# Reshaping a nanobody against RNA polymerase subunit omega

The site on the omega subunit of bacterial RNA polymerase poses a mixed chemical problem. Its helices present leucines, valines and an isoleucine among polar and charged side chains, with a loop alongside. A binder must cover the oily patches while accommodating their polar neighbours. The structures and outcomes described here are model predictions, untested by experiment.

Target sequence: MAMELKKLDYPELETLYKKTGGKYRLTVLLQRRVNELVRGAPKLIAGEQSKDFIGIALEELKQGKISLAEDNQTVVKS

Starting nanobody: EVQLVESGGGVVQPGGSLRLSCVASRIDDDSIFMAWYRQTPGNQRDWLATIFSNGFAYYADSVKGRFTVSRDNAKNTVYLQMNSLRPEDTALYYCRDRLFDYWGQGTLVTVSS

Here is the predicted structure of the unmutated complex.
Amino acid sequence: MAMELKKLDYPELETLYKKTGGKYRLTVLLQRRVNELVRGAPKLIAGEQSKDFIGIALEELKQGKISLAEDNQTVVKS
Amino acid sequence: EVQLVESGGGVVQPGGSLRLSCVASRIDDDSIFMAWYRQTPGNQRDWLATIFSNGFAYYADSVKGRFTVSRDNAKNTVYLQMNSLRPEDTALYYCRDRLFDYWGQGTLVTVSS
């Protein structure tokens, strides 16, 4: 059994808000990164992945591979 | 407590259209990711589409071009417009709030000749 999307709860969500600078910035970051992945951008995490682009982007964020620039628009890769 | 209620399912002939609705019980819930899934007997739920709170949406290849997801944030409602329906689209359709991992009860769509 495999989940299509990774489950989030309130403590993990607060961690993501702190990491990105808030709900607005988290939303923009994930939307823009998912759009890049849908358009064929390479994943920044290792391993075989399903087509769960939100899960991929969340893991990239958790691993510190992506962030949102101060312009609130640009996905920054590390 | 968040509850999701799907509606709009029914019986339709091949080539037909249906619009499904998913209403969330909390208006102030910041549901960043709302998604549609479907399930056929004996199979796992298949992801179909996801829409972000800002309106960006993306789709599984199997439904791209035929299905459109949209949302009305004022009504806390997400829609799935299904066009050019085929018998293989027959399934129980669920919406899901990915952020809190809530599922609706499902609405049945039957496409039969």
């Amino acid at each position: 059994m495999a989940m299509e999307l990774k489950k989030l709860d309130y403590p993990e969500l607060e961690t993501l808000y702190k990491k990105t600078g808030g709900k607005y910035r988290l939303t923009v970051l994930l939307q823009r990164r998912v759009n890049e992945l849908v358009r064929g951008a390479p994943k920044l995490i290792a391993g075989e992945q399903s087509k769960d682009f939100i899960g991929i982007a969340l893991e990239e964020l958790k691993q510190g591979k992506i962030s949102l620039a101060e312009d609130n628009q640009t996905v920054v890769k590390s | 407590e968040v509850q999701l209620v799907e509606s709009g399912g029914g019986v339709v002939q091949p080539g037909g259209s249906l619009r499904l609705s998913c209403v969330a019980s909390r208006i102030d819930d910041d549901s960043i990711f709302m998604a549609w899934y479907r399930q056929t007997p004996g199979n796992q739920r298949d992801w179909l589409a996801t829409i972000f709170s800002n309106g960006f949406a993306y789709y599984a290849d199997s439904v791209k071009g035929r299905f459109t997801v949209s949302r009305d944030n004022a009504k806390n409602t997400v829609y799935l417009q299904m066009n050019s329906l085929r018998p293989e689209d027959t399934a129980l359709y669920y919406c899901r709030d990915r952020l809190f991992d809530y599922w609706g009860q499902g609405t049945l769509v039957t496409v039969s000749s």

Numbering is sequential along each chain, not by an antibody scheme. Each mutant is compared with the baseline, the best design so far. Changes are always in the nanobody, and target residues are marked as such.

1. L99V and D101Q alter CDR3, where L99 rests on target L13 and D101 forms a salt bridge with target K7. Following these changes, predicted binding is about the same, and the baseline stays. The mutant cannot be placed reliably, so the effect of shortening the leucine and removing the charge is unclear.

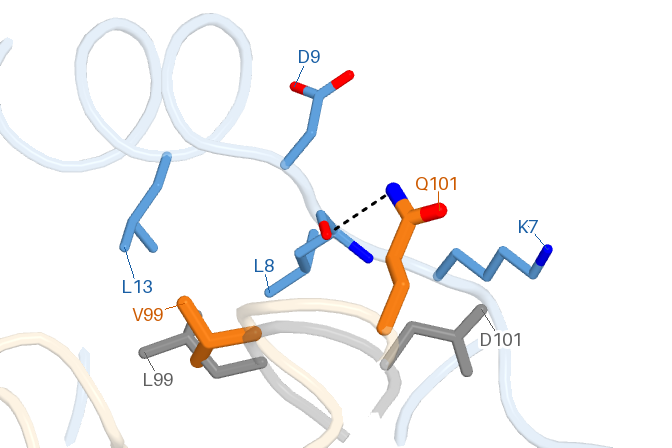
L99V and D101Q near target K7, L8, D9 and L13, with old side chains gray, new ones orange and target residues blue. Dashes in these pictures mark polar contacts in a single prediction; the discussion ignores those that don't recur across predictions.

2. R98I replaces a CDR3 arginine that only grazes target L5 and K7. The change seems to help predicted binding and enters the baseline. The pose shifts, I98 meets target I54, and L99 gains a backbone-to-backbone hydrogen bond with target L8. A compact hydrocarbon probably suits this spot better than a long, charged chain near a lysine.

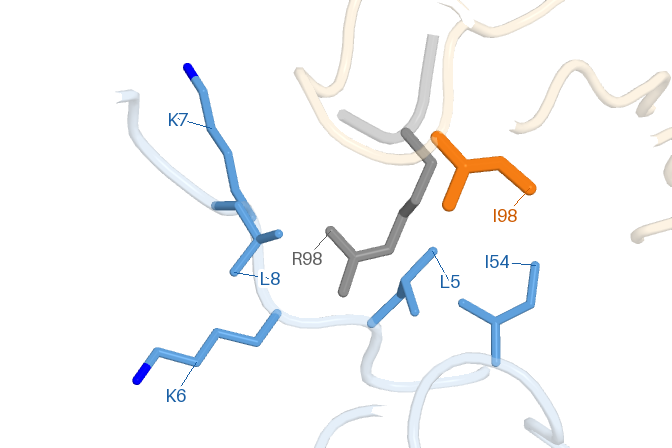
R98I with target L5, K7, L8 and I54.

3. F33L and F100T remove two aromatic rings: F33 in CDR1 contacts target L30 and I54, and F100 contacts target Y10 and L13. The pair leaves the modelled grip about as it was and is not kept. L33 retains target I54, while T100 makes little contact. Binder I32 gains target Y17 and L26, perhaps offsetting the losses.

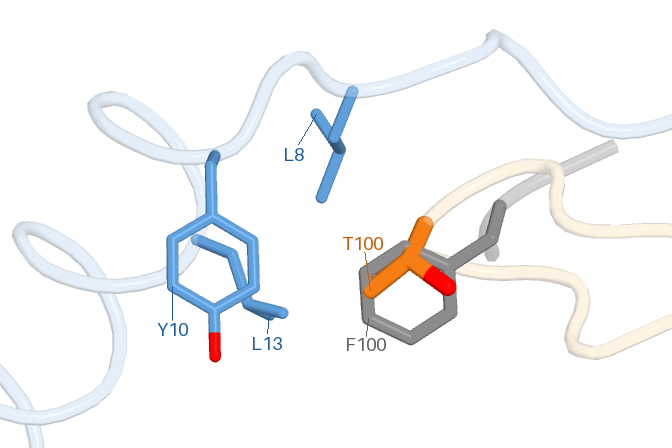
F100T with target L8, Y10 and L13.

4. F56S changes a CDR2 ring that lies against target Q31 and N35. Relative to the baseline, it weakens the predicted association and is dropped. No dependable pose emerges. Amide side chains offer flat faces for a ring to cover, and serine is probably too small to do that job.

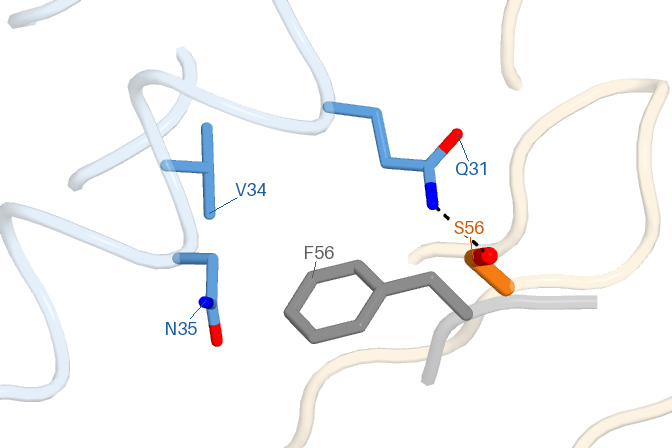
F56S with target Q31, V34 and N35.

5. F33W enlarges the ring on target L30 and I54, while T50A trims a CDR2 residue that brushes target I54. Computed binding decreases, and neither is kept. W33 additionally reaches target V34 and L58, but the pose shifts, separating binder F52 from target V34 and binder Y58 from target V38. The extra bulk may displace its neighbours, though T50A could also contribute.

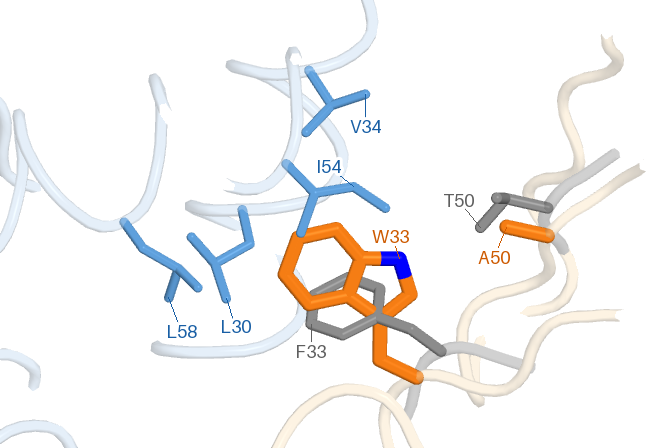
F33W and T50A with target L30, V34, I54 and L58.

6. T50S and Y58H alter CDR2, where T50 skims target I54 and Y58 covers target V34, V38 and F53. This mutant may well bind less tightly in the model, so the baseline stands. Its pose is uncertain. Polar histidine may suit that hydrophobic patch poorly, but the two changes cannot be separated.

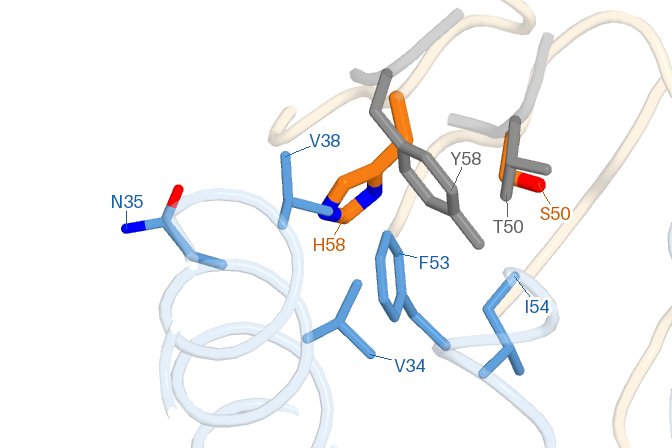
Y58H and T50S with target V34, V38, F53 and I54.

7. Y58I puts a branched hydrocarbon at the same patch, and I98L rearranges the side chain touching target I54. Following these changes, predicted binding is severely impaired, and both are discarded. With no trustworthy pose, contacts cannot explain the loss or assign it to either change.

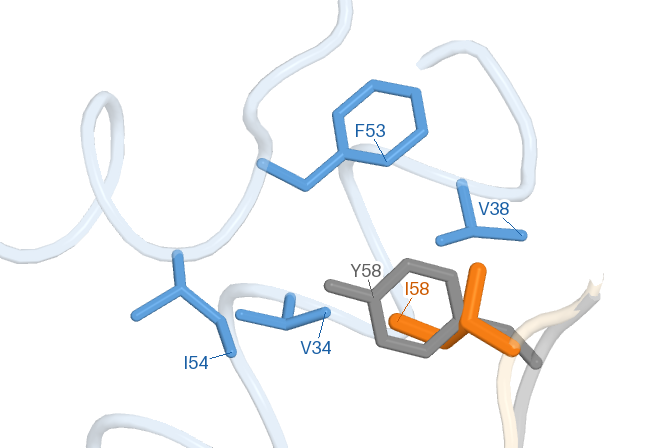
Y58I with target V34, V38, F53 and I54, with the mutant laid onto the earlier design's pose.

8. F100E puts an acid in place of the ring on target Y10 and L13. The change seems to hurt predicted binding and is rejected. The model settles on no clear pose, but the cost of stripping water from a carboxylate beside these largely nonpolar side chains is a plausible reason.

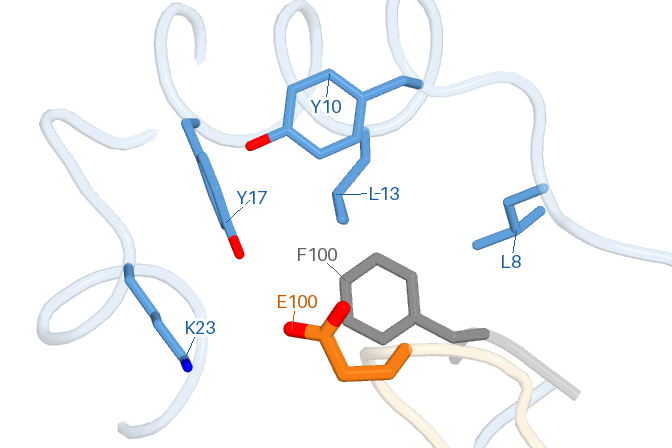
F100E with target L8, Y10, L13, Y17 and K23.

9. S53T modifies a CDR2 serine that just reaches target T27, and F56L replaces the ring on target Q31 and N35. Together they leave the modelled hold looser and are not adopted. The pose is again unresolved. As with F56S, loss of the flat ring may matter, although S53T could share the blame.

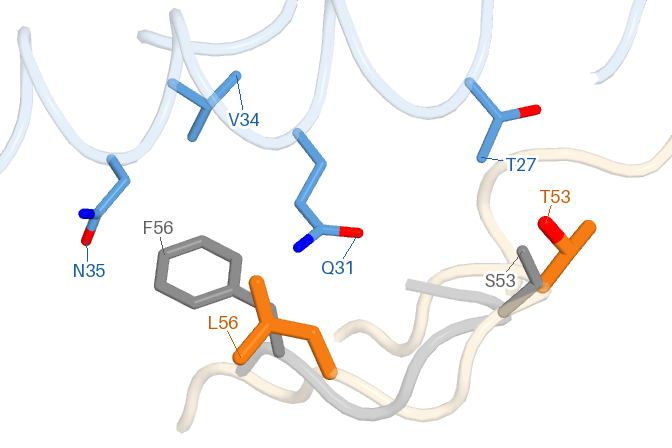
F56L and S53T with target T27, Q31, V34 and N35.

10. Y58L replaces the tyrosine on target V34, V38 and F53. Relative to the baseline, it strengthens the predicted association and is carried forward. L58 only brushes target V34 and N35, while binder I32 moves from target T27 to L26 and binder N54 picks up target T27. The benefit may be indirect, since local contacts do not explain it. It is no general rule about smaller residues, as histidine and isoleucine fared poorly here in paired changes.

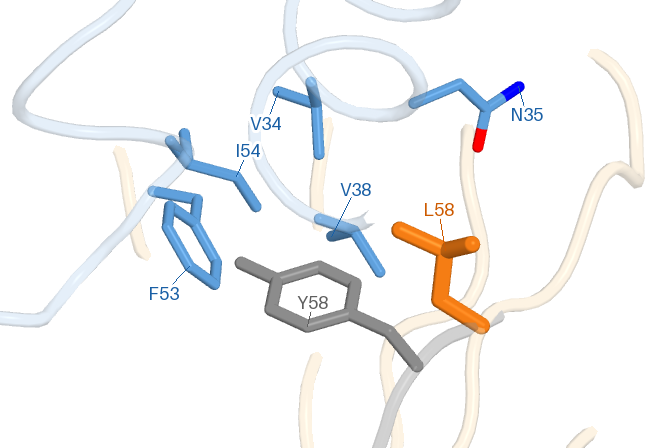
Y58L with target V34, N35, V38, F53 and I54.

11. F100L replaces a ring that now spans target L8, D9, Y10 and L13. Computed binding falls, and the baseline stays. L100 retains only target Y10, and binder N54 loses a hydrogen bond to target Q31. In this setting, leucine apparently covers too little of the patch.

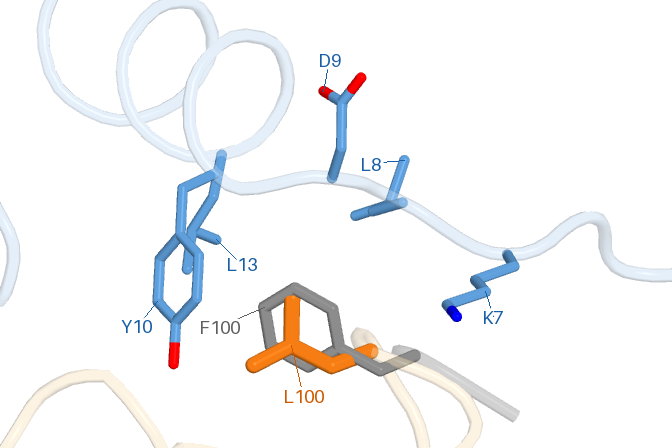
F100L with target L8, D9, Y10 and L13.

12. D28P changes a CDR1 residue with no lasting target contact. Taken alone, it may well make binding far weaker, the model predicts, and it is dropped. P28 makes no steady contact either, but binder D30 loses its packing against target Y10 and its hydrogen bond to target Y17. Proline's constrained backbone probably distorts the loop.

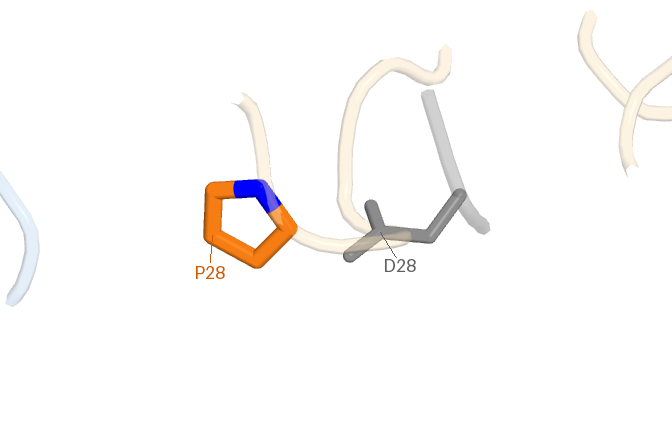
D28P, with the old binder laid onto the new pose and no target residue close enough to draw.

13. F33V shrinks the residue on target L30 and I54, and F100L again replaces the ring spanning target L8, D9, Y10 and L13. Following these changes, predicted binding improves, and both join the baseline. V33 hardly reaches target I54, but binder I32 gains target Y17, K23 and T27, and L100 covers target L8, D9 and Y10. Because F100L alone did worse on the same baseline, F33V makes the difference in this pairing, perhaps by giving both loops room to settle.

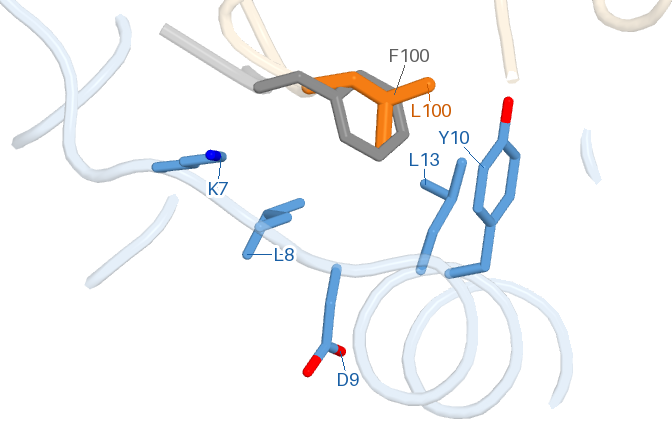
F100L with target L8, D9, Y10 and L13.

14. D101Q and Y102D move a negative charge along CDR3, where D101 touches target K7 and Y102 grazes target Y10. The pair seems to hurt predicted binding and is set aside. Q101 hydrogen-bonds to the backbone of target L5, and D102 forms a salt bridge with target K7. However, binder W47, F52 and I98 lose target M3, I54 and L5, respectively. The new polar links apparently do not repay that lost packing.

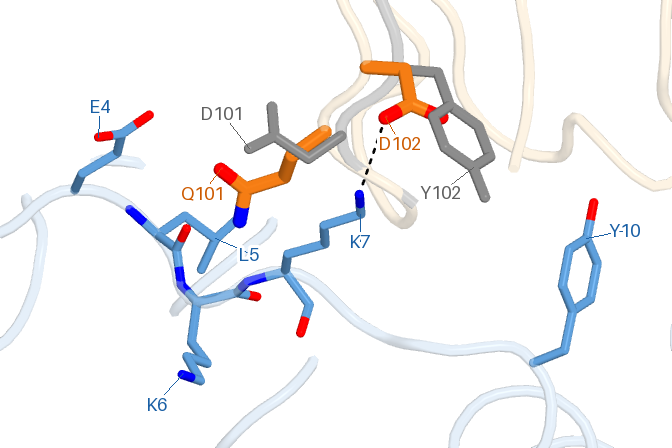
D101Q and Y102D with target L5, K7 and Y10.

15. S53L replaces a serine now hydrogen-bonded to target T27, and A57T changes a CDR2 residue without steady target contact. They leave the modelled hold tighter and become part of the baseline. L53 lies against target K23 and T27, binder L99 gains target L30, and T57 still makes no steady contact. Leucine plausibly covers the hydrocarbon parts of lysine and threonine, though an indirect effect of A57T remains possible.

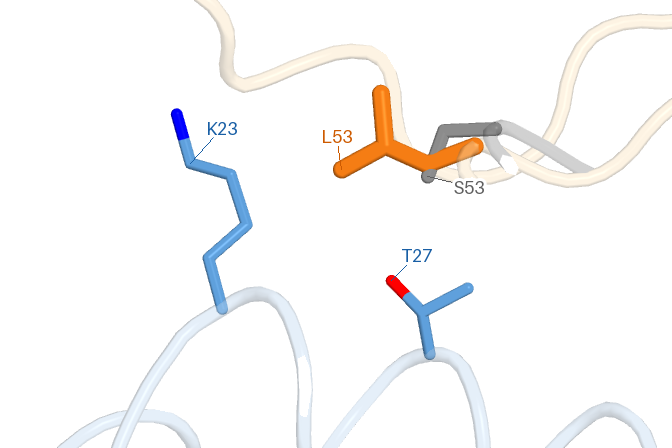
S53L with target K23 and T27.

16. D29V replaces a CDR1 aspartate whose backbone hydrogen-bonds to target K23. Relative to the baseline, it greatly weakens the predicted association and is rejected. V29 has no stable contact, and the pose shifts: binder Y37 and W47 meet target D52, while L99 loses its backbone bond to target L8. The aspartate may support a loop shape that positions the whole nanobody.

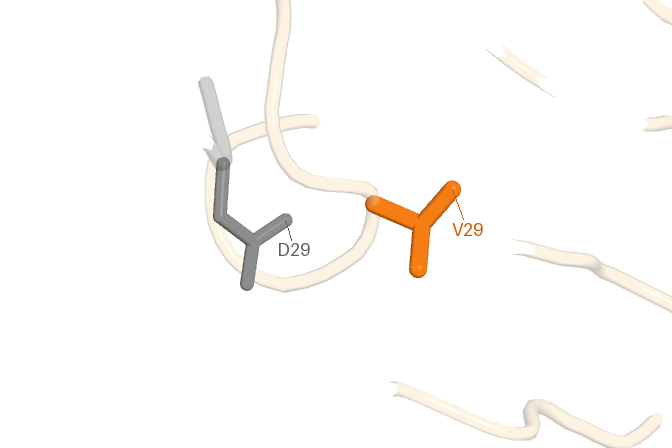
D29V, with the old binder laid onto the new pose and no target residue close enough to draw.

The best design is mutant 15, carrying F33V, S53L, A57T, Y58L, R98I and F100L. It has a confidently modelled interface and is predicted to bind far better than the starting nanobody.

Final nanobody: EVQLVESGGGVVQPGGSLRLSCVASRIDDDSIVMAWYRQTPGNQRDWLATIFLNGFTLYADSVKGRFTVSRDNAKNTVYLQMNSLRPEDTALYYCRDILLDYWGQGTLVTVSS

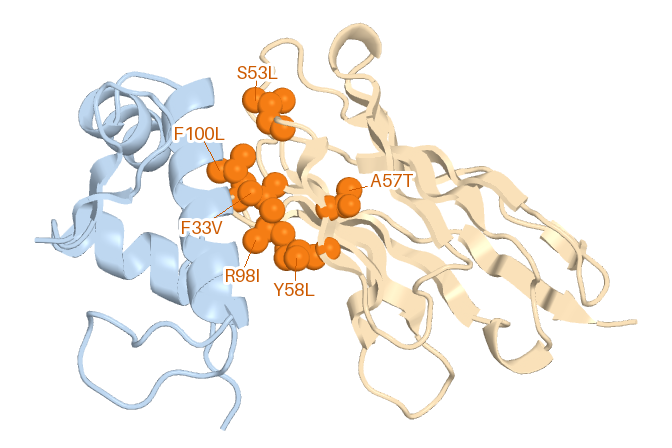
The final complex, with the target pale blue, the binder pale orange and side chains that differ from the start shown as orange spheres.

The predictions favor hydrophobic packing held in place by a few polar links. In CDR2, binder F52 covers target L30, Q31, V34 and I54, an aromatic at 56 lies on target Q31 and N35, L53 meets target K23 and T27, and N54 hydrogen-bonds to target Q31. In CDR3, the models favor isoleucine at 98 against target I54, with L99 bonded to the backbone of target L8 and L100 packed on target L8 and Y10. In CDR1, D29, D30 and I32 gather around target K23, with D30 supplying a salt bridge.

The predictions also favor leucine at 58, and accept leucine at 100 when valine occupies 33. They argue against proline at 28, valine at 29, an acid at 100, losing the ring at 56 and, less certainly, extra bulk at 33 or trading packing for new polar bonds.